Engineer: The starting design is a 94-residue minibinder, and its target is a nucleotidyltransferase domain-containing protein from Bacteroidota.

Target: MFGLKDSDIEAMNHVLRAFPGIEEAVIFGSRAMGNYRRGSDVDIALFGEGVDVDTAQKVAWQLNEETLMPYRFDVLSYANISNPDLRDHIRRVGLTLYSTNPHRIAGEPVEEYLKSK

Starting design: MTRAERIAEILERLRRRLKERVKERGVESSEFFRFVERYIEKAVRIARRYKDESDEEIAVKAFKLLLEQYAEELEEENPDNELARILLEFIEEQ

A model of the two together, with the target as the first chain:
């Protein structure tokens, strides 16, 4: 899924669970669209009350600097994105990686999460 | 010699052995080896923190993770990719 192994996804979810303010984490960019190339970054948008730039930076640092996963992770706080084209891209193509809602399944469109807010 | 230096030395030895194997098979690999060099820098910083494993164990583990991921991506594009086959063979030997 997303060009990632199940073990990679579990390692990512382990990091994400350590941040209780994160309600939803979403893959976007080439890995969500299925047109990624070898070595493409893993682009993640974080959602949730109290998620901010500091949260996104800490998640990125843990993924990039505390795991041996052979990817580069770009992590953003959705609420703090000012570029409307980027916000629109995430809404259009974003797919759930991680959710605190047990009824949401990985791979579901982020739009369904946003409708429930 | 520091742990980081020992791990770096092991990773560089693995890289050189793999590069010789790929060269013997005549496969284009320059993009892959540029990726390997960037990953080795990360792996040295992180792997030295894994105190429950020897320098050799963690270096080999890190190198295998890289090869597995890259081979899998190559196979998704072409299941018969020759570089992917070489990488998987190299993993089995370690």
């Amino acid at each position: 899924m997303f060009g990632l192994k199940d073990s990679d996804i579990e390692a990512m979810n382990h990091v994400l669970r350590a941040f209780p303010g994160i309600e939803e984490a979403v893959i976007f960019g080439s890995r969500a669209m299925g047109n990624y190339r070898r070595g493409s970054d893993v682009d993640i948008a974080l959602f949730g009350e109290g998620v901010d730039v500091d949260t996104a930076q800490k998640v990125a640092w843990q993924l990039n600097e505390e795991t041996l996963m052979p990817y580069r992770f770009d992590v953003l706080s959705y609420a703090n994105i000012s570029n409307p084209d980027l916000r629109d891209h995430i809404r259009r193509v974003g797919l759930t990686l991680y959710s605190t809602n047990p009824h949401r399944i990985a791979g579901e469109p982020v739009e369904e999460y946003l409708k429930s807010k | 010699m520091t742990r980081a230096e020992r791990i770096a030395e092991i990773l560089e030895r693995l890289r050189r052995r793999l590069k010789e194997r790929v060269k013997e098979r005549g496969v284009e690999s320059s993009e892959f080896f540029r990726f390997v060099e960037r990953y080795i820098e990360k792996a040295v910083r992180i792997a030295r923190r894994y105190k429950d494993e020897s320098d050799e164990e963690i270096a080999v583990k890190a190198f295998k993770l890289l090869l597995e991921q890259y081979a899998e991506e190559l196979e998704e594009e072409n299941p018969d990719n020759e570089l992917a086959r070489i990488l998987l063979e190299f993993i089995e030997e370690q």

How does it sit?

Analyst: The model cannot place it on the target with any confidence. All structures and binding effects here come from computation, not from bench measurements. We compare each mutant with the incumbent, the best design so far.

Engineer: What about R38K with R45I, in the binder's helix 2?

Analyst: Neither arginine has an assignable partner yet. The pair is predicted to be deleterious. The pose stays uncertain, so contacts offer no explanation, and the starting design stands.

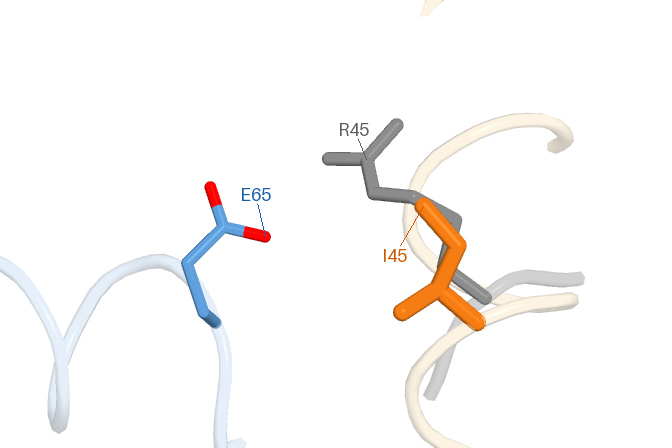
R45I near target E65, with the old side chain gray, the new one orange and target residues blue. In every panel, a dashed line is a polar contact in that particular model; a bond that most other predictions lack is treated as absent in the text.

Engineer: And E31D in helix 2 with E68L in helix 3?

Analyst: These binder glutamates have no known contacts either. Predicted binding is weaker. One acid is shortened and the other becomes hydrophobic, but without a reliable pose neither can be blamed.

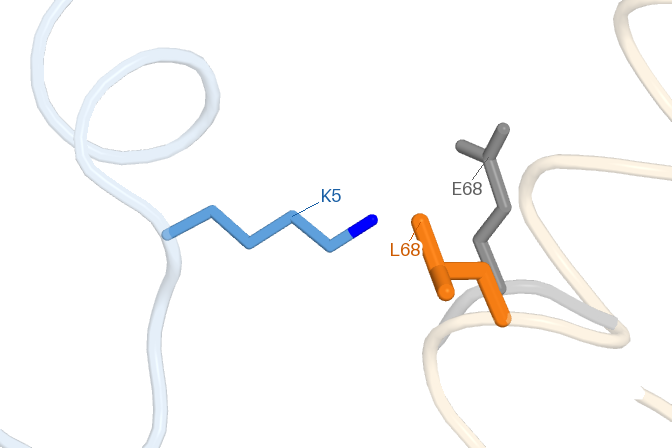
E68L beside target K5.

Engineer: What does A43H do?

Analyst: It puts a ring in place of a helix 2 methyl group whose surroundings are undefined. The mutant is less likely to bind, by the model. It remains unplaced, so crowding is only a guess.

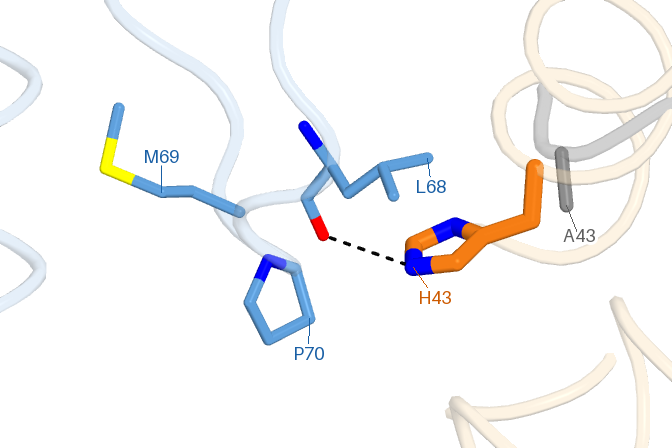
A43H with target L68, M69 and P70.

Engineer: R48G removes a side chain from the same helix.

Analyst: That arginine has no established partner. Its removal is predicted to be beneficial, and this mutant becomes the incumbent. There is now a pose to read, with helices 2 and 3 against the target's loop around L68. G48 itself makes no consistent contact, so the effect is presumably indirect.

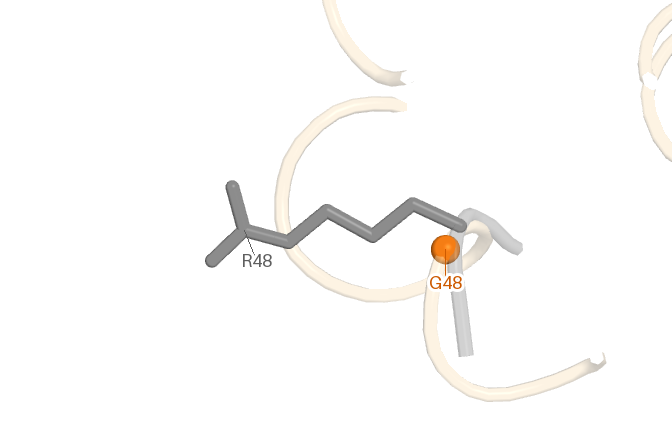
R48G with the two poses superimposed and no target residue close enough to draw.

Engineer: How does L65S fare, in helix 3?

Analyst: Binder L65 rests against target P70. With serine, predicted binding is weaker, and the pose becomes uncertain. A small polar group probably cannot cover the proline ring as leucine does.

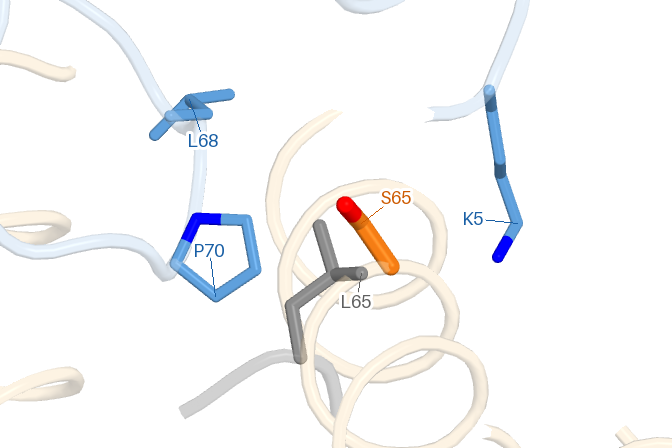
L65S with target K5, L68 and P70.

Engineer: And A62M, a turn earlier?

Analyst: Binder A62 touches target L68. This mutation is predicted to be deleterious, leaving no dependable placement. Methionine's flexible chain may fit this spot poorly, though that need not apply to every larger residue.

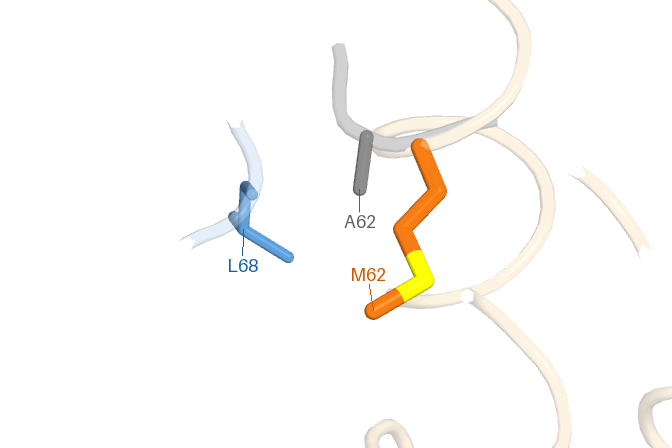
A62M next to target L68.

Engineer: What about methionine another turn back, I58M?

Analyst: Binder I58 also leans on target L68. The change is predicted to be neutral, so the incumbent stays. Methionine keeps that contact, suggesting either hydrophobic shape will serve. Elsewhere, binder R45 gains a salt bridge to target E65 and binder R49 meets target E66, with no net benefit.

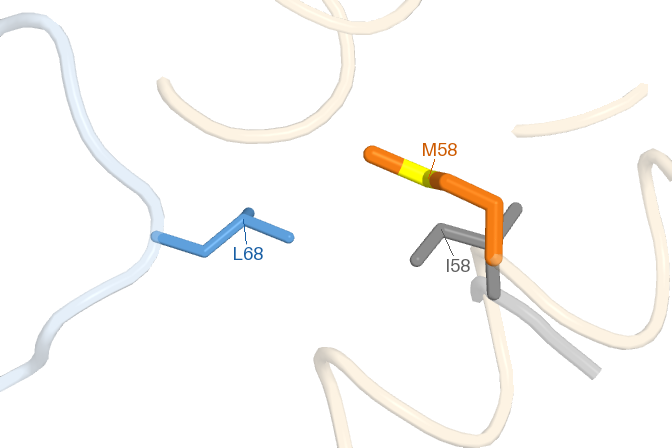
I58M beside target L68.

Engineer: Y39F takes away only a hydroxyl. Does that matter?

Analyst: Y39, in the binder's helix 2, hydrogen bonds to the backbone of target L68. The mutant is less likely to bind, by the model, and loses its defined pose. Phenylalanine's ring cannot make that bond, which probably helps position the helix.

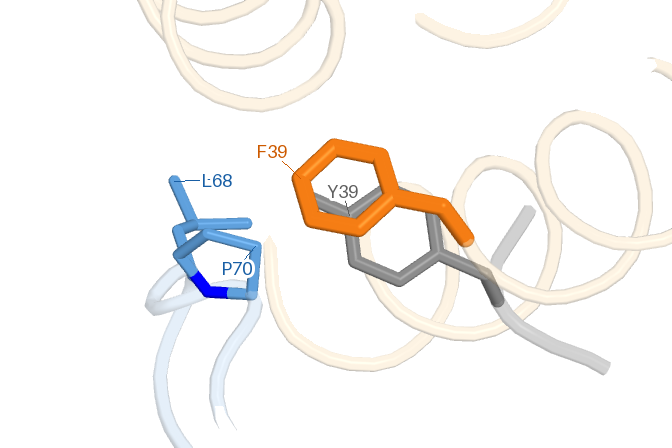
Y39F with target L68 and P70.

Engineer: What happens with I46V and E76K together?

Analyst: Binder I46, in helix 2, lies across target E66, T67 and L68, while binder E76, in helix 3, touches target R37. Predicted binding is about the same, and neither mutation is kept. In a shifted pose, V46 covers the same stretch plus target E65, and K76 reaches target Y36 and the backbone of G34. Binder E31 and R45 gain salt bridges, while binder K42 loses packing contacts. Gains and losses may simply cancel.

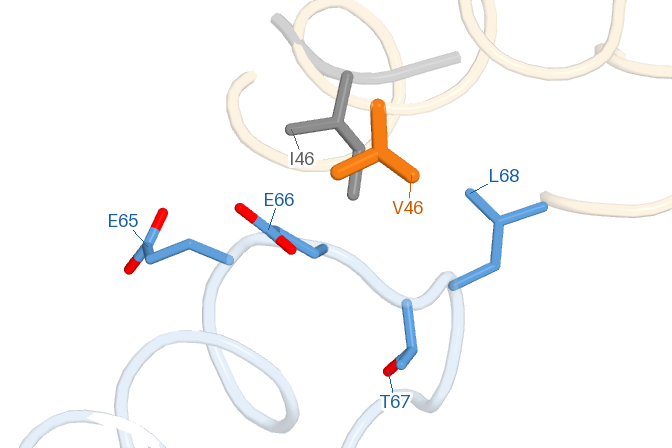
I46V with target E65, E66, T67 and L68, the two poses superimposed.

Engineer: And A43Q with I46D?

Analyst: Binder A43 just grazes target L68, beside the stretch I46 covers. Predicted binding is much weaker, with no reliable pose. Aspartate would put a negative charge near target E65 and E66 while removing hydrophobic cover. Glutamine could also crowd the loop, so the blame cannot be divided.

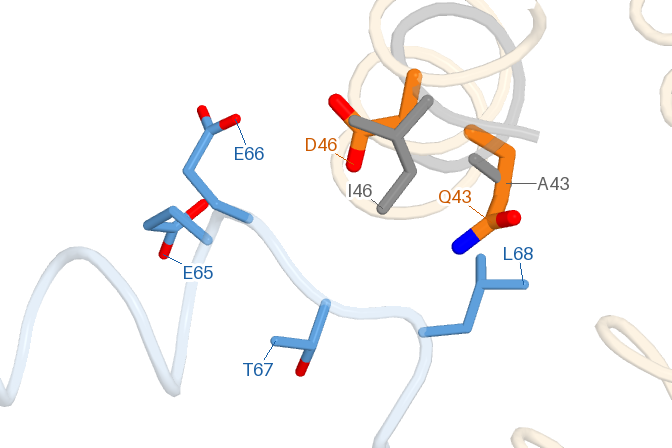
I46D and A43Q overlaid on the incumbent's pose, with target E65, E66, T67 and L68.

Engineer: What about F35L with A47G, both in helix 2?

Analyst: Neither binder residue touches the target consistently. The pair is predicted to be beneficial and joins R48G in the incumbent. The new residues make no lasting contact either, but the pose shifts. Binder R45 gains a salt bridge to target E65, while binder I58 leaves target L68 and binder L65 leaves target P70. The helices may settle differently, but the contacts do not clearly explain the gain or credit either mutation.

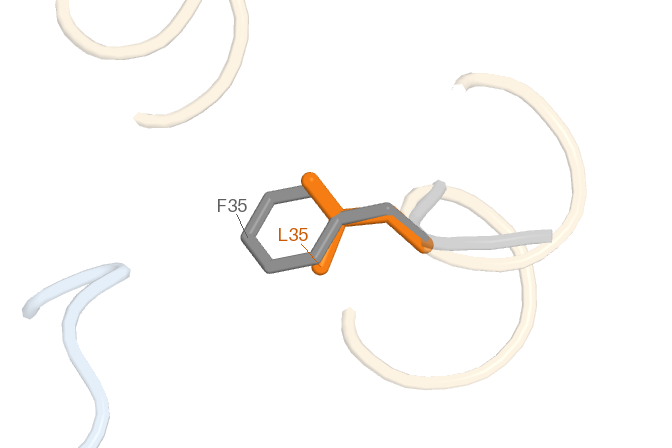
F35L with the two poses superimposed and no target residue within drawing range.

Engineer: I46L only rearranges a side chain. What does it do?

Analyst: Binder I46 still spans target E66, T67 and L68. Leucine there makes the design less likely to bind, by the model. It touches the same residues, and binder K42 even adds contact with target L68, so contacts do not explain the loss. Branching next to the backbone, which isoleucine and valine share, may fit better.

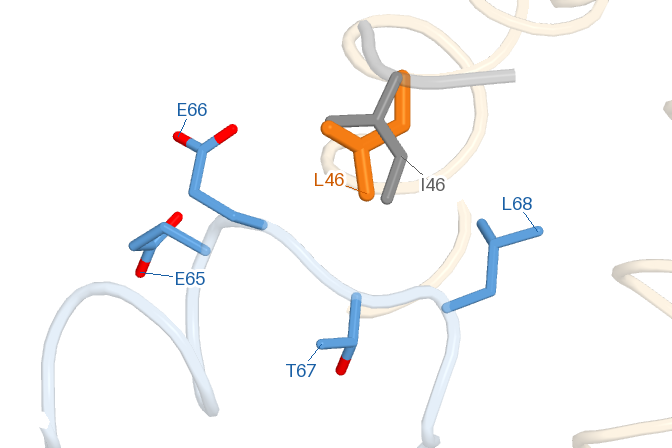
I46L against target E65, E66, T67 and L68.

Engineer: How about Y39M with K42R?

Analyst: Binder Y39 touches target L68 and P70 and bonds to the L68 backbone. Binder K42 lies against target E65 and bonds to the backbone of target T67 and M69. The pair is predicted to be strongly deleterious, and the model can no longer place the binder. Methionine lacks the hydroxyl, and arginine's broad tip may not fit where lysine's does. Either could loosen the hold on the loop.

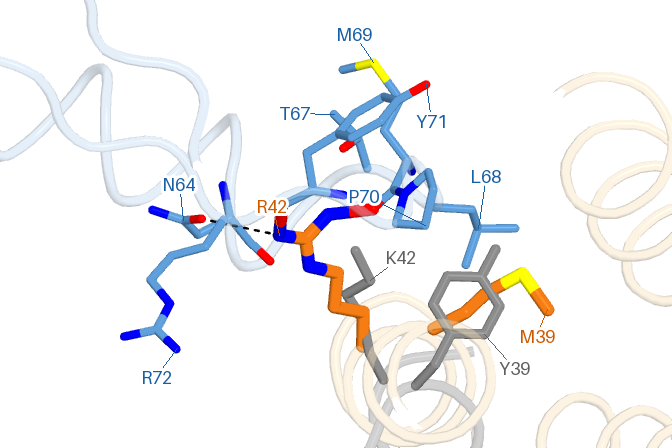
K42R and Y39M with target N64 and the stretch from T67 to R72.

Engineer: R38K with E73D keeps both charges. What follows?

Analyst: Binder R38 sits near a like charge, target R72. Binder E73, in helix 3, forms a salt bridge with target R31, touches target R38 and bonds to the backbone of target G39. Predicted binding is far weaker, and the pose is undefined. Aspartate may be too short to reach those partners, although R38K also appears in an earlier losing pair and could contribute.

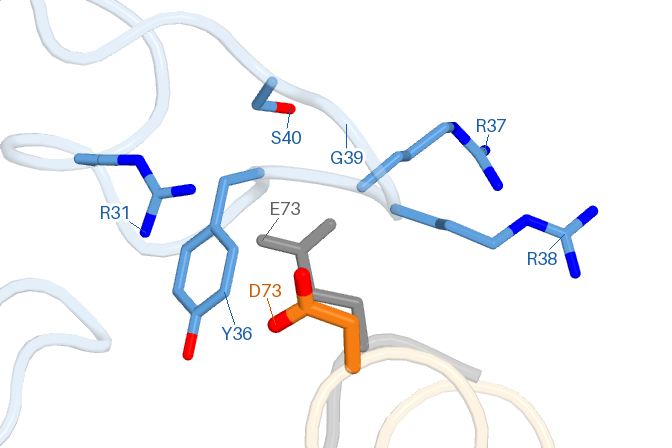
E73D with target R31 and the stretch from Y36 to S40.

Engineer: And S54L with Q69L?

Analyst: Binder S54, in the loop between helices 2 and 3, has no regular partner. Binder Q69, in helix 3, touches target P70 and Y71 and hydrogen bonds to the latter. This mutant is more likely to bind, by the model, and both leucines enter the incumbent.

The pose shifts, bringing L54 onto target L68 and L69 onto target R38 and P70. Binder L65 regains target P70, and binder E68 forms a salt bridge with target R38. Binder R38 moves away from target R72, and binder Y39 loses its backbone bond. Added hydrophobic cover plausibly outweighs the lost hydrogen bonds, though neither leucine can take sole credit.

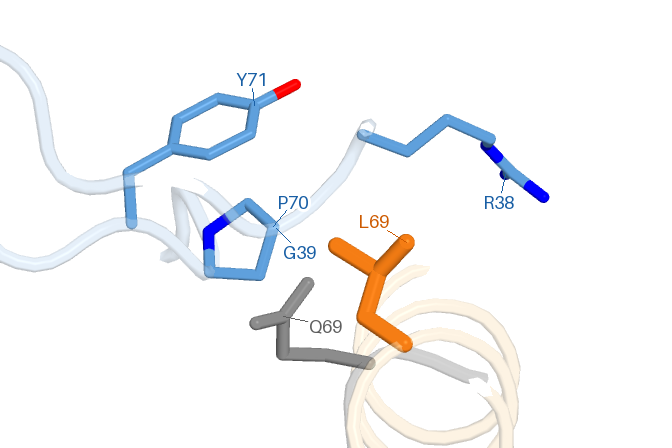
Q69L with target R38, G39, P70 and Y71, the two poses superimposed.

Engineer: What does I46G with E72R do?

Analyst: Binder I46 covers target E66 through L68, and binder E72, in helix 3, makes a salt bridge with target R38. The mutant is much less likely to bind, by the model, and has no settled placement. Glycine strips away the packing, and arginine turns attraction into likely repulsion. Either might account for it.

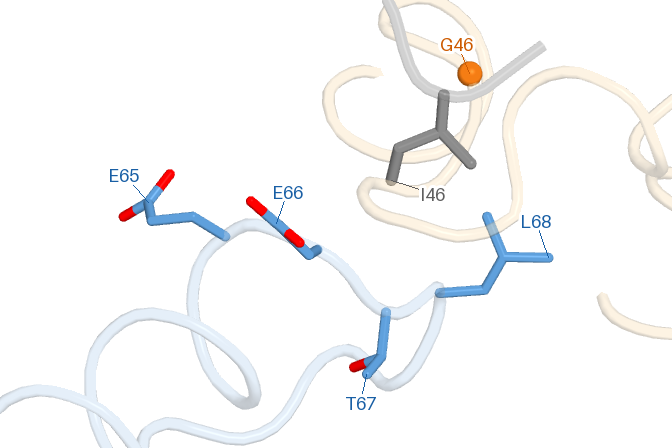
I46G with target E65, E66, T67 and L68.

Engineer: What if L69Q restores the glutamine alone?

Analyst: Binder L69 sits against target R38 and P70. The reversal is predicted to be strongly deleterious, and confidence in the pose disappears. This isolates position 69: with L54 present, leucine is clearly favored, probably because the proline ring and the arginine's carbon chain suit a nonpolar neighbor. What L54 contributes alone remains unknown.

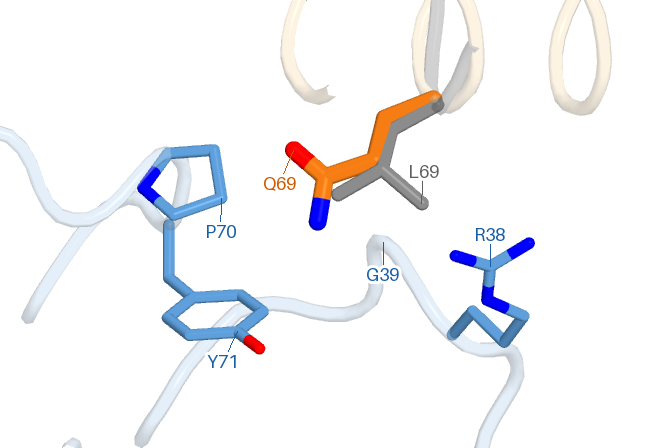
L69Q overlaid on the incumbent's pose, with target R38, G39, P70 and Y71.

Engineer: How does A62W fare?

Analyst: Binder A62 still touches only target L68. With tryptophan, predicted binding is stronger, making this the incumbent. W62 contacts target A11, L68, M69 and P70 and hydrogen bonds to target D8. Binder Y39 recovers its backbone bond, and binder I58 reaches target S7, though binder E73 and E76 lose contact with target R37. Methionine's loss here, in an earlier incumbent, suggests that bulk is not enough. A rigid ring with a hydrogen bond donor seems suited to bridging the target's helix and loop.

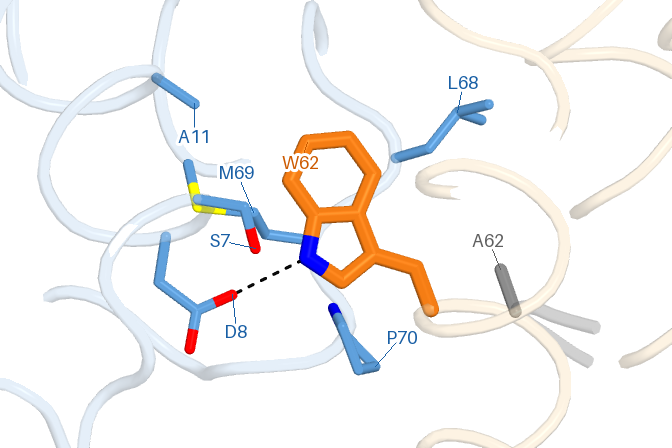
A62W among target S7, D8, A11, L68, M69 and P70.

Engineer: And R38F with E68R?

Analyst: Binder R38 now has no consistent contact, while binder E68 lies against target R38 in a salt bridge. Predicted binding is far weaker, with no trustworthy pose. Setting arginine against arginine is the likelier cause, but the phenylalanine's effect is not separated.

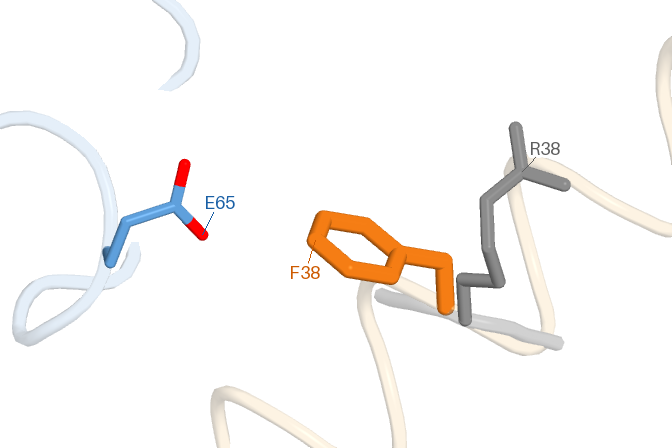
R38F overlaid on the incumbent's pose, with target E65.

Engineer: Which design comes out best overall?

Analyst: The one carrying F35L, A47G, R48G, S54L, A62W and Q69L. Its predicted binding is far stronger than the starting design's, and its modelled interface is confident.

Final design: MTRAERIAEILERLRRRLKERVKERGVESSEFFRLVERYIEKAVRIGGRYKDELDEEIAVKWFKLLLELYAEELEEENPDNELARILLEFIEEQ

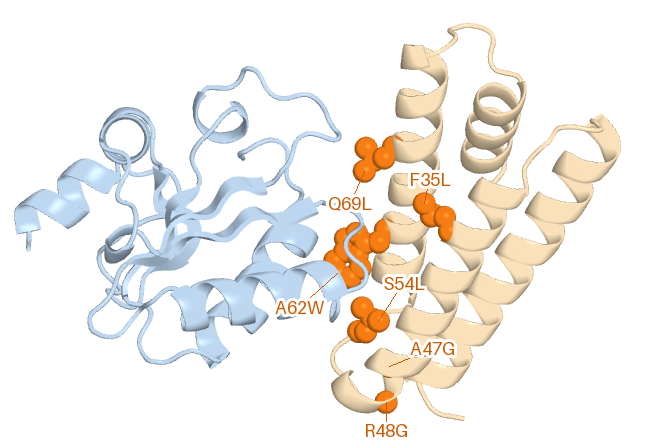
The whole final complex, with the target pale blue, the binder pale orange and side chains that differ from the start as orange spheres.

Engineer: So what does this target want from a binder?

Analyst: The predictions favor hydrophobic cover over the target's loop at L68 and P70. Binder A43, I46 and L54 gather around target L68, and binder L65, L66 and L69 around target P70. Binder W62 touches both and bonds to target D8. Position 46 does best with isoleucine, or perhaps valine, and position 69 with leucine.

They also favor hydrogen bonds to the backbone in and beside that loop, supplied by binder Y39, K42, R45 and Y50. Complementary charges line the edges: binder R45 and R49 pair with target E66, and binder E68 and E76 with target R38 and R37. Positions 35, 47 and 48 seem to act indirectly, so their changes may not transfer to another scaffold.

The single mutations argue against phenylalanine at binder position 39, histidine at 43, leucine at 46, methionine at 62, serine at 65 and glutamine at 69. Less certainly, since the evidence comes from pairs, the predictions disfavor aspartate or glycine at 46, a shorter acid at 73, and positive charges at 68 or 72, facing target R38.